Engineer: The target is a Methanoregula dinitrogenase iron-molybdenum cofactor protein, or one domain of it: MKICITARGKTLDSAFERHFARTPFFIFYDTETRKSEAILNGFVISDTRIGQNAVRLLKNNGLDAVITGEIGENARALLTGANIALHLFSDTGTIRQVISEYLKSQEQNALSGTARPT

The starting minibinder has 73 residues: SLEALRNLIEINRDFLAEAERILITGGGAPDDAADALADDPDNDDPMTLRTARRNYPKMLAWLRYLQALEAAQ

Here is the predicted structure of the unmutated complex.
């Protein structure tokens, strides 16, 4: 499974960034291989279509989910249309901590046997 | 990764093509349609002539940077 985390830096020890489209970096993480890739978010300088371009990037790279803190209504709708799950994280921490908390929550939901809404 | 870099290049090219069309035609969304509220984290407003003029050189520089990274692969 490939997930995206909005981040203030390039590494898993970087701080989580709660803004979706204005994040400095997107970190792509493969939960199976445990490999990560940091993508510099240049879209922030365009002042327009920032959320649309961010979602297009995630869709084109086959992301299954995004972990962020805040997201606009239009970008949220675009994620839903792209079949990218949205997970809102309201705390602070490193990217490594955010990934750990996300994976723990996925295990709990699988054990409950409840289908997850998108 | 090379795939992610190529996707960034593609998206940026599409942005620049839209901006160029607006700059050539003088079209684009009205300036008041690009109202960026303080609590709008994503700024999905449509591109205006003002936005195209301001950001075209910045996004072109970004594209050239991405293309240099691709060529270094």
């Amino acid at each position: 499974m490939k997930i995206c985390i909005t981040a203030r830096g390039k590494t898993l020890d970087s701080a989580f960034e709660r803004h979706f489209a204005r994040t400095p970096f997107f970190i792509f993480y493969d939960t199976e291989t445990r490999k990560s890739e940091a993508i510099l978010n240049g879209f922030v300088i365009s002042d327009t279509r920032i959320g649309q371009n961010a979602v297009r990037l995630l869709k084109n790279n086959g992301l299954d989910a995004v972990i962020t803190g805040e997201i606009g209504e239009n970008a949220r709708a675009l994620l839903t249309g792209a079949n990218i799950a949205l997970h809102l994280f309201s705390d602070t921490g490193t990217i490594r901590q955010v990934i750990s908390e996300y994976l723990k929550s996925q295990e709990q939901n699988a054990l409950s046997g409840t289908a997850r809404p998108t | 990764s090379l795939e992610a870099l190529r996707n960034l290049i593609e998206i940026n090219r599409d942005f620049l093509a839209e901006a160029e069309r607006i700059l050539i035609t003088g079209g684009g969304a009205p300036d008041d349609a690009a109202d960026a509220l303080a609590d709008d984290p994503d700024n999905d407003d449509p591109m205006t002539l003002r936005t195209a003029r301001r950001n075209y050189p910045k996004m072109l520089a970004w594209l050239r940077y991405l293309q240099a990274l691709e060529a270094a692969q």

Where do they meet?

Analyst: The binder's first helix lies against target Ile39, Phe43, Arg56 and Leu57. A binder loop and the third helix follow the target from Ile45 to Gln52. All structures and binding outcomes here are computed, not measured.

Engineer: Each trial mutates the parent, the best binder so far. The first changes aspartate 14, salt-bridged to target Arg56, to tyrosine. Is that a predicted downgrade?

Analyst: Yes, a large one. No reliable bound arrangement emerges, so there are no new contacts to describe. Losing the charge pair while adding bulk is the likely cause.

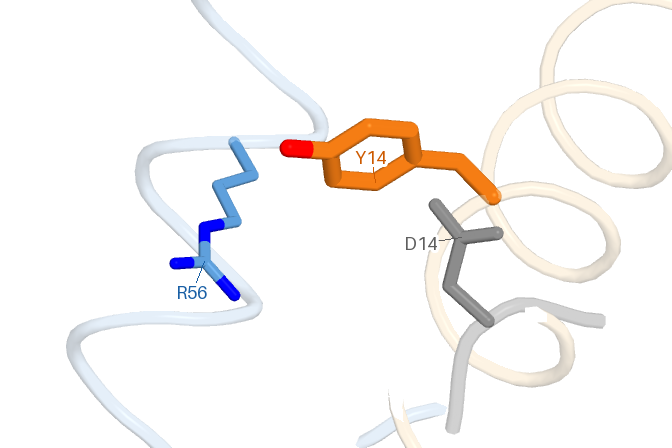
Aspartate 14 to tyrosine near target Arg56, with the old side chain gray, the new one orange and the target blue. Here and below, any dashes link polar atoms that lie close in one sampled model; the description keeps to bonds found in a majority of the models.

Engineer: Alanine 4 only grazes target Glu37, Ile39, Leu57 and Asn61. Could alanine 4 to valine tighten the hold?

Analyst: Yes, the predicted hold is tighter, and this becomes the parent. Valine rests against target Phe28 and Ile39, probably covering a hydrophobic patch that alanine scarcely reaches.

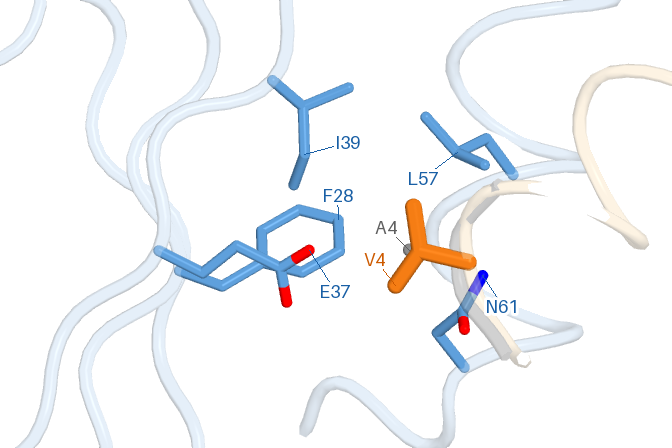
Alanine 4 to valine near target Phe28 and Ile39.

Engineer: Glutamate 3 brushes target Asn60 and Asn61. Good or bad for binding: glutamate 3 to arginine?

Analyst: Good, by prediction, and it carries forward. Arginine hydrogen-bonds to the backbone of target Asn60, plausibly because it offers a long-reaching donor that glutamate lacks.

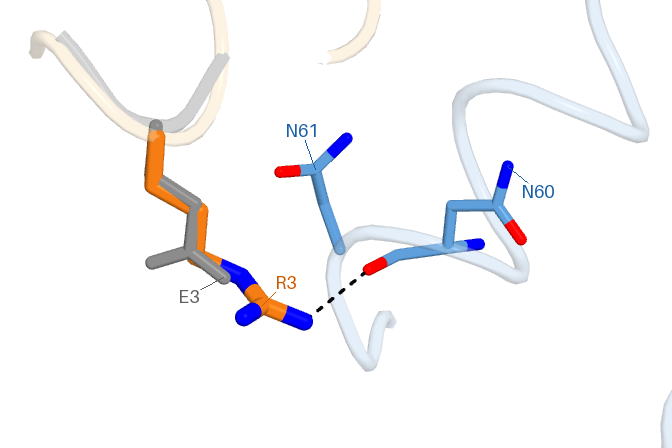
Glutamate 3 to arginine near target Asn60 and Asn61.

Engineer: Valine 4 now contacts target Phe28, Glu37 and Ile39. Should valine 4 to alanine count as a downgrade?

Analyst: Yes, a predicted downgrade. Alanine again makes only glancing contact, which supports the idea that valine's extra methyl groups matter.

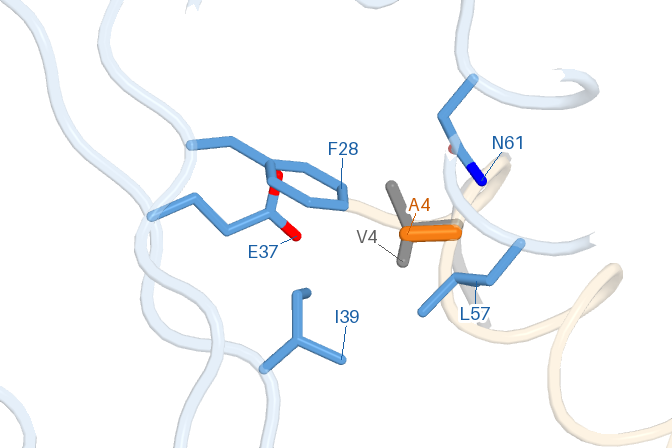
Valine 4 to alanine near target Phe28, Glu37 and Ile39.

Engineer: On that same patch, could valine 4 to asparagine grip more tightly?

Analyst: No, the modelled grip is looser. Asparagine hydrogen-bonds to target Glu37 and Asn61 and still meets Ile39, but loses Phe28. Those bonds probably fail to repay the cost of taking an amide out of water.

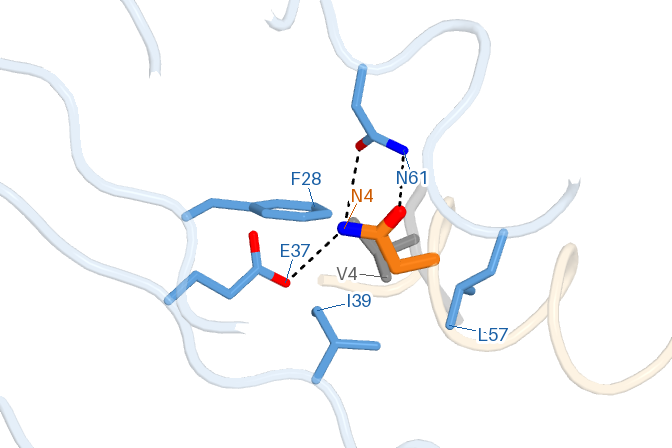
Valine 4 to asparagine near target Phe28, Glu37 and Asn61.

Engineer: Binder Asn43 bonds to target Arg22 and Asp47 and the backbone of Arg49 and Ile50. Binder Asn55 bonds to target Ser46. Good or bad: asparagine 43 to glycine with asparagine 55 to serine?

Analyst: Good in the prediction, and both are kept. Glycine retains the backbone bonds to target Arg49 and Ile50, and serine sits against Ser46. Binder Lys58 and Met59 gain contacts with target Ile45. Smaller residues may let the loop and third helix settle better, though neither mutation can be credited alone.

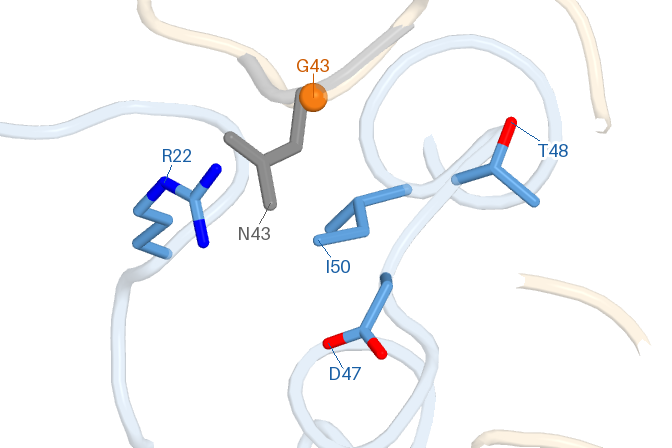
Asparagine 43 to glycine near target Arg22, Asp47 and Ile50.

Engineer: Binder Arg3 bonds to target Asn60 but lies near the like-charged Lys2. Binder Asp42 bonds to the backbone of target Ala21 and Gly72. Is arginine 3 to histidine with aspartate 42 to asparagine a downgrade?

Analyst: No, essentially a lateral move as computed, so the parent stays. Histidine keeps the bond and meets target Asn61, while asparagine loses both side-chain bonds. Relief of repulsion might offset that loss.

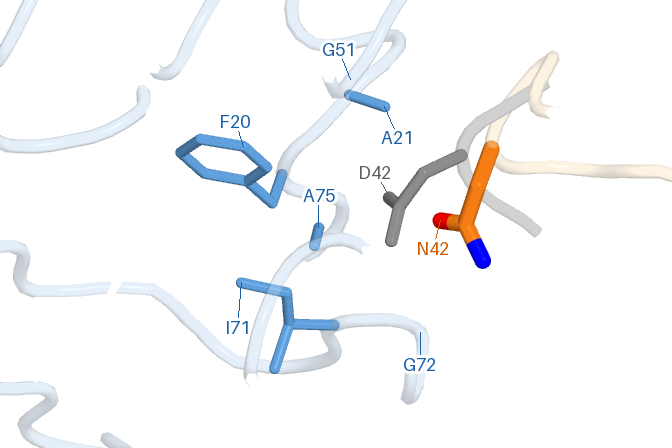
Aspartate 42 to asparagine near target Ala21 and Gly72.

Engineer: Isoleucine 11 nestles among target Phe43, Asn53, Arg56 and Leu57. Could isoleucine 11 to arginine strengthen the hold?

Analyst: No, the predicted hold is far looser, with no dependable placement of the binder. Arginine would presumably push a positive charge into a largely hydrophobic spot beside target Arg56.

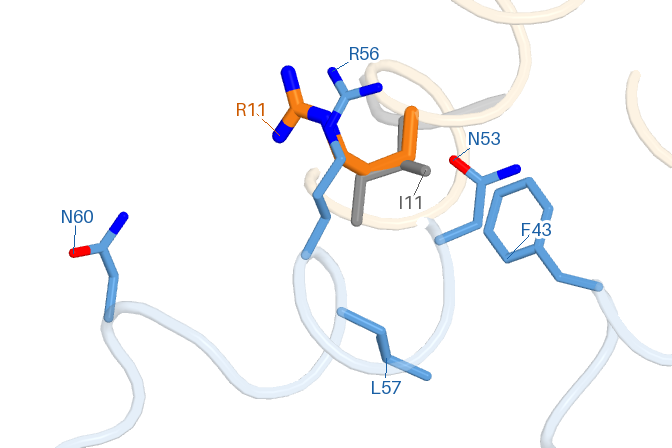
Isoleucine 11 to arginine near target Phe43, Arg56 and Leu57.

Engineer: Binder Val4 touches target Phe28 and Ile39, and binder Asn7 bonds to target Asn61. Good or bad: valine 4 to glutamine with asparagine 7 to tyrosine?

Analyst: Bad, by a wide predicted margin. Glutamine keeps target Ile39 and bonds to Asn61 but loses Phe28, while tyrosine merely skims Lys59 and Asn60. Either mutation could be unseating this end of the helix.

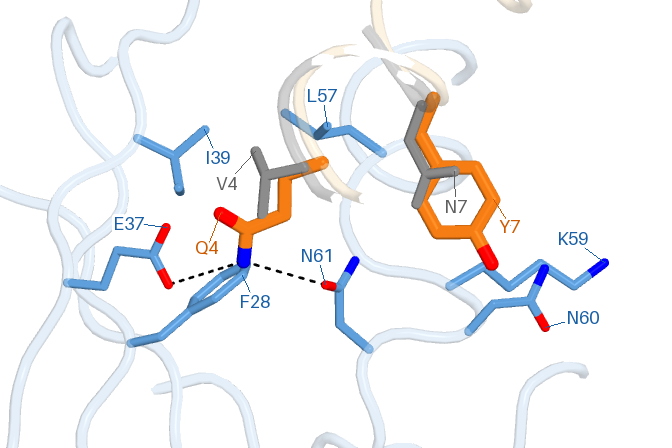
Valine 4 to glutamine and asparagine 7 to tyrosine near target Ile39, Asn60 and Asn61.

Engineer: Binder Asn12 has no consistent contact, and binder Asp45 bonds through its backbone to target Thr48. Is asparagine 12 to threonine with aspartate 45 to alanine a step down?

Analyst: No, a predicted step up, giving a new parent. Threonine grazes target Phe43, and alanine keeps the backbone bond. The third helix gains some contacts and loses others. These shifts don't clearly explain the gain or show which mutation supplies it.

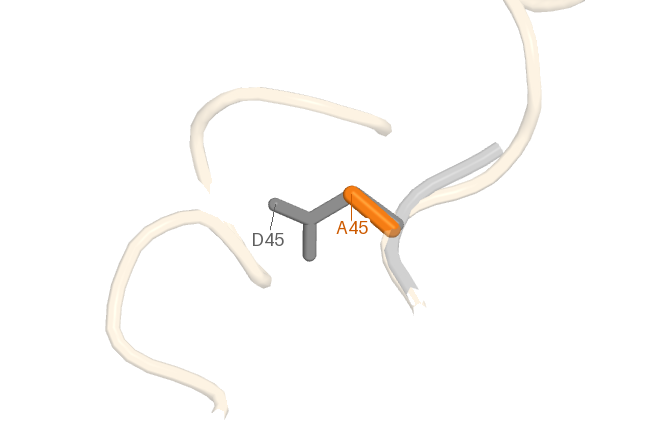
Aspartate 45 to alanine, with no target residue close enough to draw.

Engineer: Binder Asp42 still bonds to target Ala21 and Gly72, and binder Ser55 contacts target Ser46 and Asp47. Could aspartate 42 to serine with serine 55 to histidine hold tighter?

Analyst: No, the computed hold is much looser. Serine keeps a backbone bond to target Gly51 but loses aspartate's side-chain bonds. Histidine bonds to target Ser46 and leans on Asp47. Weaker loop anchoring and added bulk may both contribute.

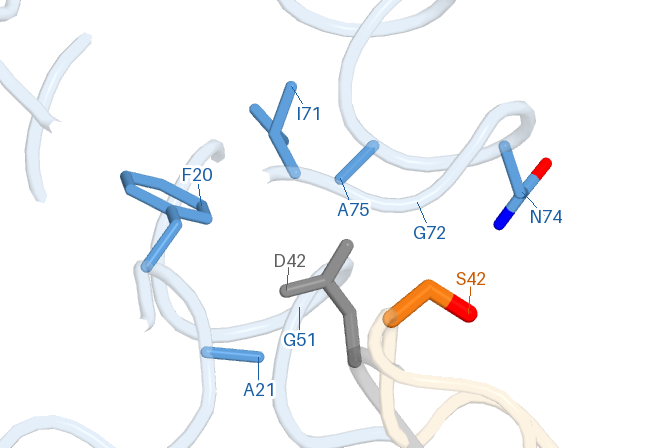
Aspartate 42 to serine near target Ala21, Gly51 and Gly72.

Engineer: Back among target Phe43, Asn53, Arg56 and Leu57, is isoleucine 11 to histidine good or bad?

Analyst: Bad for predicted binding, although histidine retains most of the packing and bonds to target Arg56 and Asn60. Together with the arginine result, this suggests the spot prefers a nonpolar side chain.

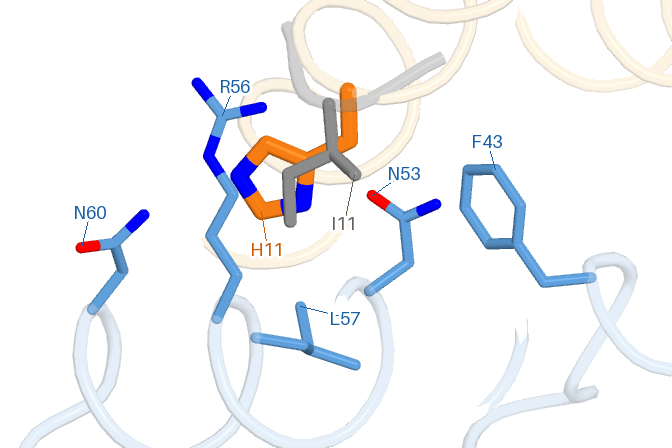
Isoleucine 11 to histidine near target Phe43, Arg56 and Asn60.

Engineer: Serine 1 bonds to target Glu37 through both backbone and side chain. Is serine 1 to asparagine a downgrade?

Analyst: No, it is predicted to be about level, and serine stays. Asparagine makes both kinds of bond and adds some packing, so either small polar residue seems adequate.

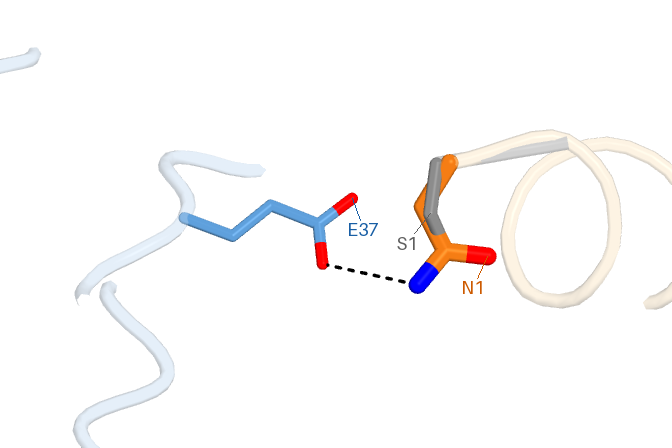
Serine 1 to asparagine near target Glu37.

Engineer: Phenylalanine 15 lies across target Ser46, Thr48 and Arg49. Could phenylalanine 15 to aspartate improve the grip?

Analyst: No, the expected grip is weaker. Aspartate pairs with target Arg49 and bonds to Asn53, but binder Glu18 loses its own salt bridge to that arginine. The design apparently gives up ring packing just to swap charge partners.

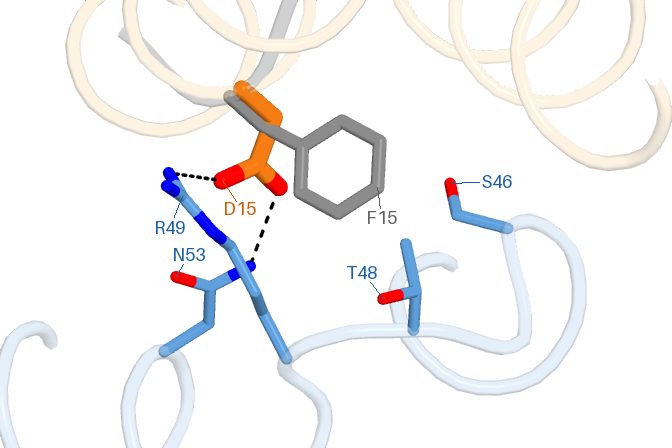
Phenylalanine 15 to aspartate near target Ser46, Thr48 and Arg49.

Engineer: Arginine 13 makes no lasting target contact. Good or bad: arginine 13 to lysine?

Analyst: Neither, as modelled, and the parent is unchanged. Lysine also stays clear of the target and preserves the charge, which probably explains the indifference.

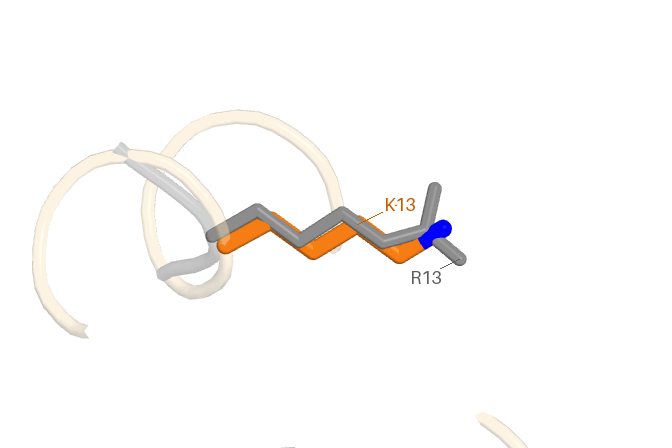
Arginine 13 to lysine, with no target residue close enough to draw.

Engineer: Binder Lys58 touches target Ile45 and pairs with Asp47, while binder Asp42 bonds to target Ala21 and Gly72. Is aspartate 42 to serine with lysine 58 to phenylalanine a downgrade?

Analyst: Yes, a predicted downgrade. Serine bonds to the backbone of target Gly72, Asn74 and Ala75 but loses Ala21. Phenylalanine keeps target Ile45 but cannot form the salt bridge. Either loss may matter.

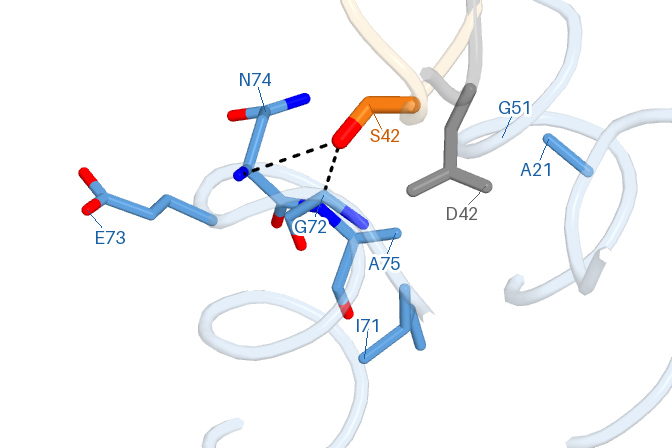
Aspartate 42 to serine near target Ala21, Gly72 and Asn74.

Engineer: Binder Val4 rests on target Glu37 and Ile39, and binder Ser55 meets target Ser46 and Asp47. Could valine 4 to alanine with serine 55 to asparagine bind more tightly?

Analyst: No, predicted binding is looser. Alanine hardly reaches its neighbors, while asparagine keeps target Ser46 and bonds to the Asp47 side chain. The alanine mutation hurts by itself in an earlier trial, so it could account for this.

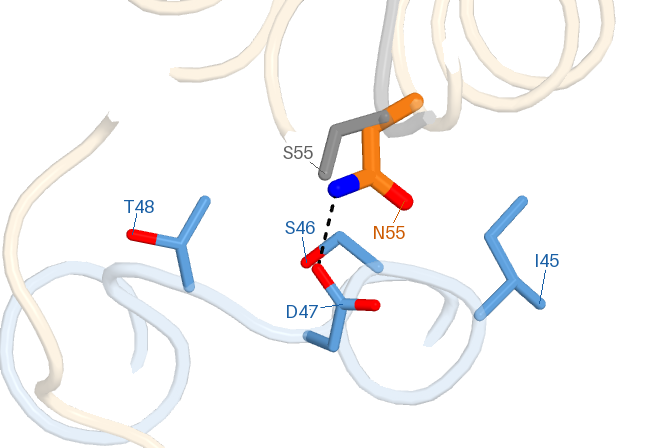
Serine 55 to asparagine near target Ser46 and Asp47.

Engineer: Binder Leu8 presses against target Phe43 and Leu57, and binder Gly43 bonds to the backbone of target Arg49 and Ile50. Good or bad: leucine 8 to asparagine with glycine 43 to asparagine?

Analyst: Bad, according to the prediction. Binder Asn43 keeps those bonds and adds packing on target Ile50, but binder Asn8 only skims the hydrophobic patch. Losing leucine is a plausible cause, though this pair doesn't isolate it.

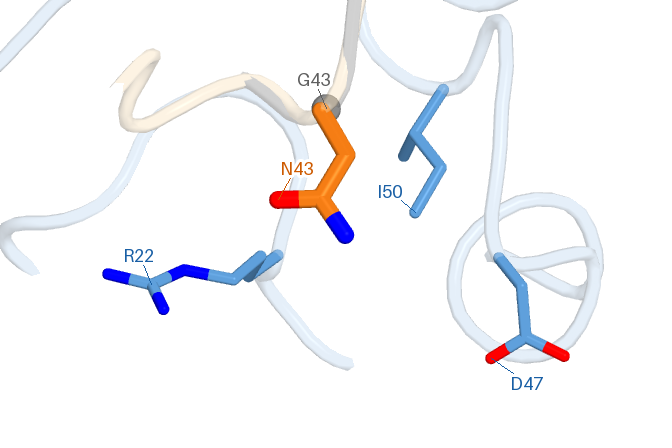
Glycine 43 to asparagine near target Arg22, Asp47 and Ile50.

Engineer: Which design ranks highest overall?

Analyst: The one carrying Arg3, Val4, Thr12, Gly43, Ala45 and Ser55. It ranks far above the start, with a confidently predicted interface: SLRVLRNLIEITRDFLAEAERILITGGGAPDDAADALADDPDGDAPMTLRTARRSYPKMLAWLRYLQALEAAQ

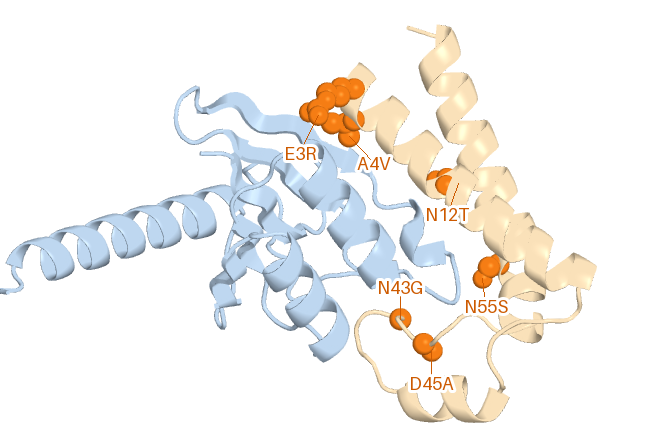
The final complex, with the target pale blue, the binder pale orange and side chains that differ from the start as orange spheres.

Engineer: What does this target want from a binder?

Analyst: The predictions favor a hydrophobic face on the first helix: valine at 4 against target Ile39, leucine at 8 and isoleucine at 11 against target Phe43 and Leu57, and phenylalanine at 15 over target Thr48. Alongside it, they favor aspartate at 14 for target Arg56, and arginine over glutamate at 3.

The favored binder loop bonds to the target backbone through Asp42 and Gly43, and the third helix places Ser55 and Lys58 by target Asp47. The evidence for these, as for binder Leu8, comes from paired mutations.

The predictions disfavor shrinking position 4, replacing the acid at 14 with a bulky ring, and putting polar or charged side chains on the hydrophobic face, even when they form new hydrogen bonds or salt bridges.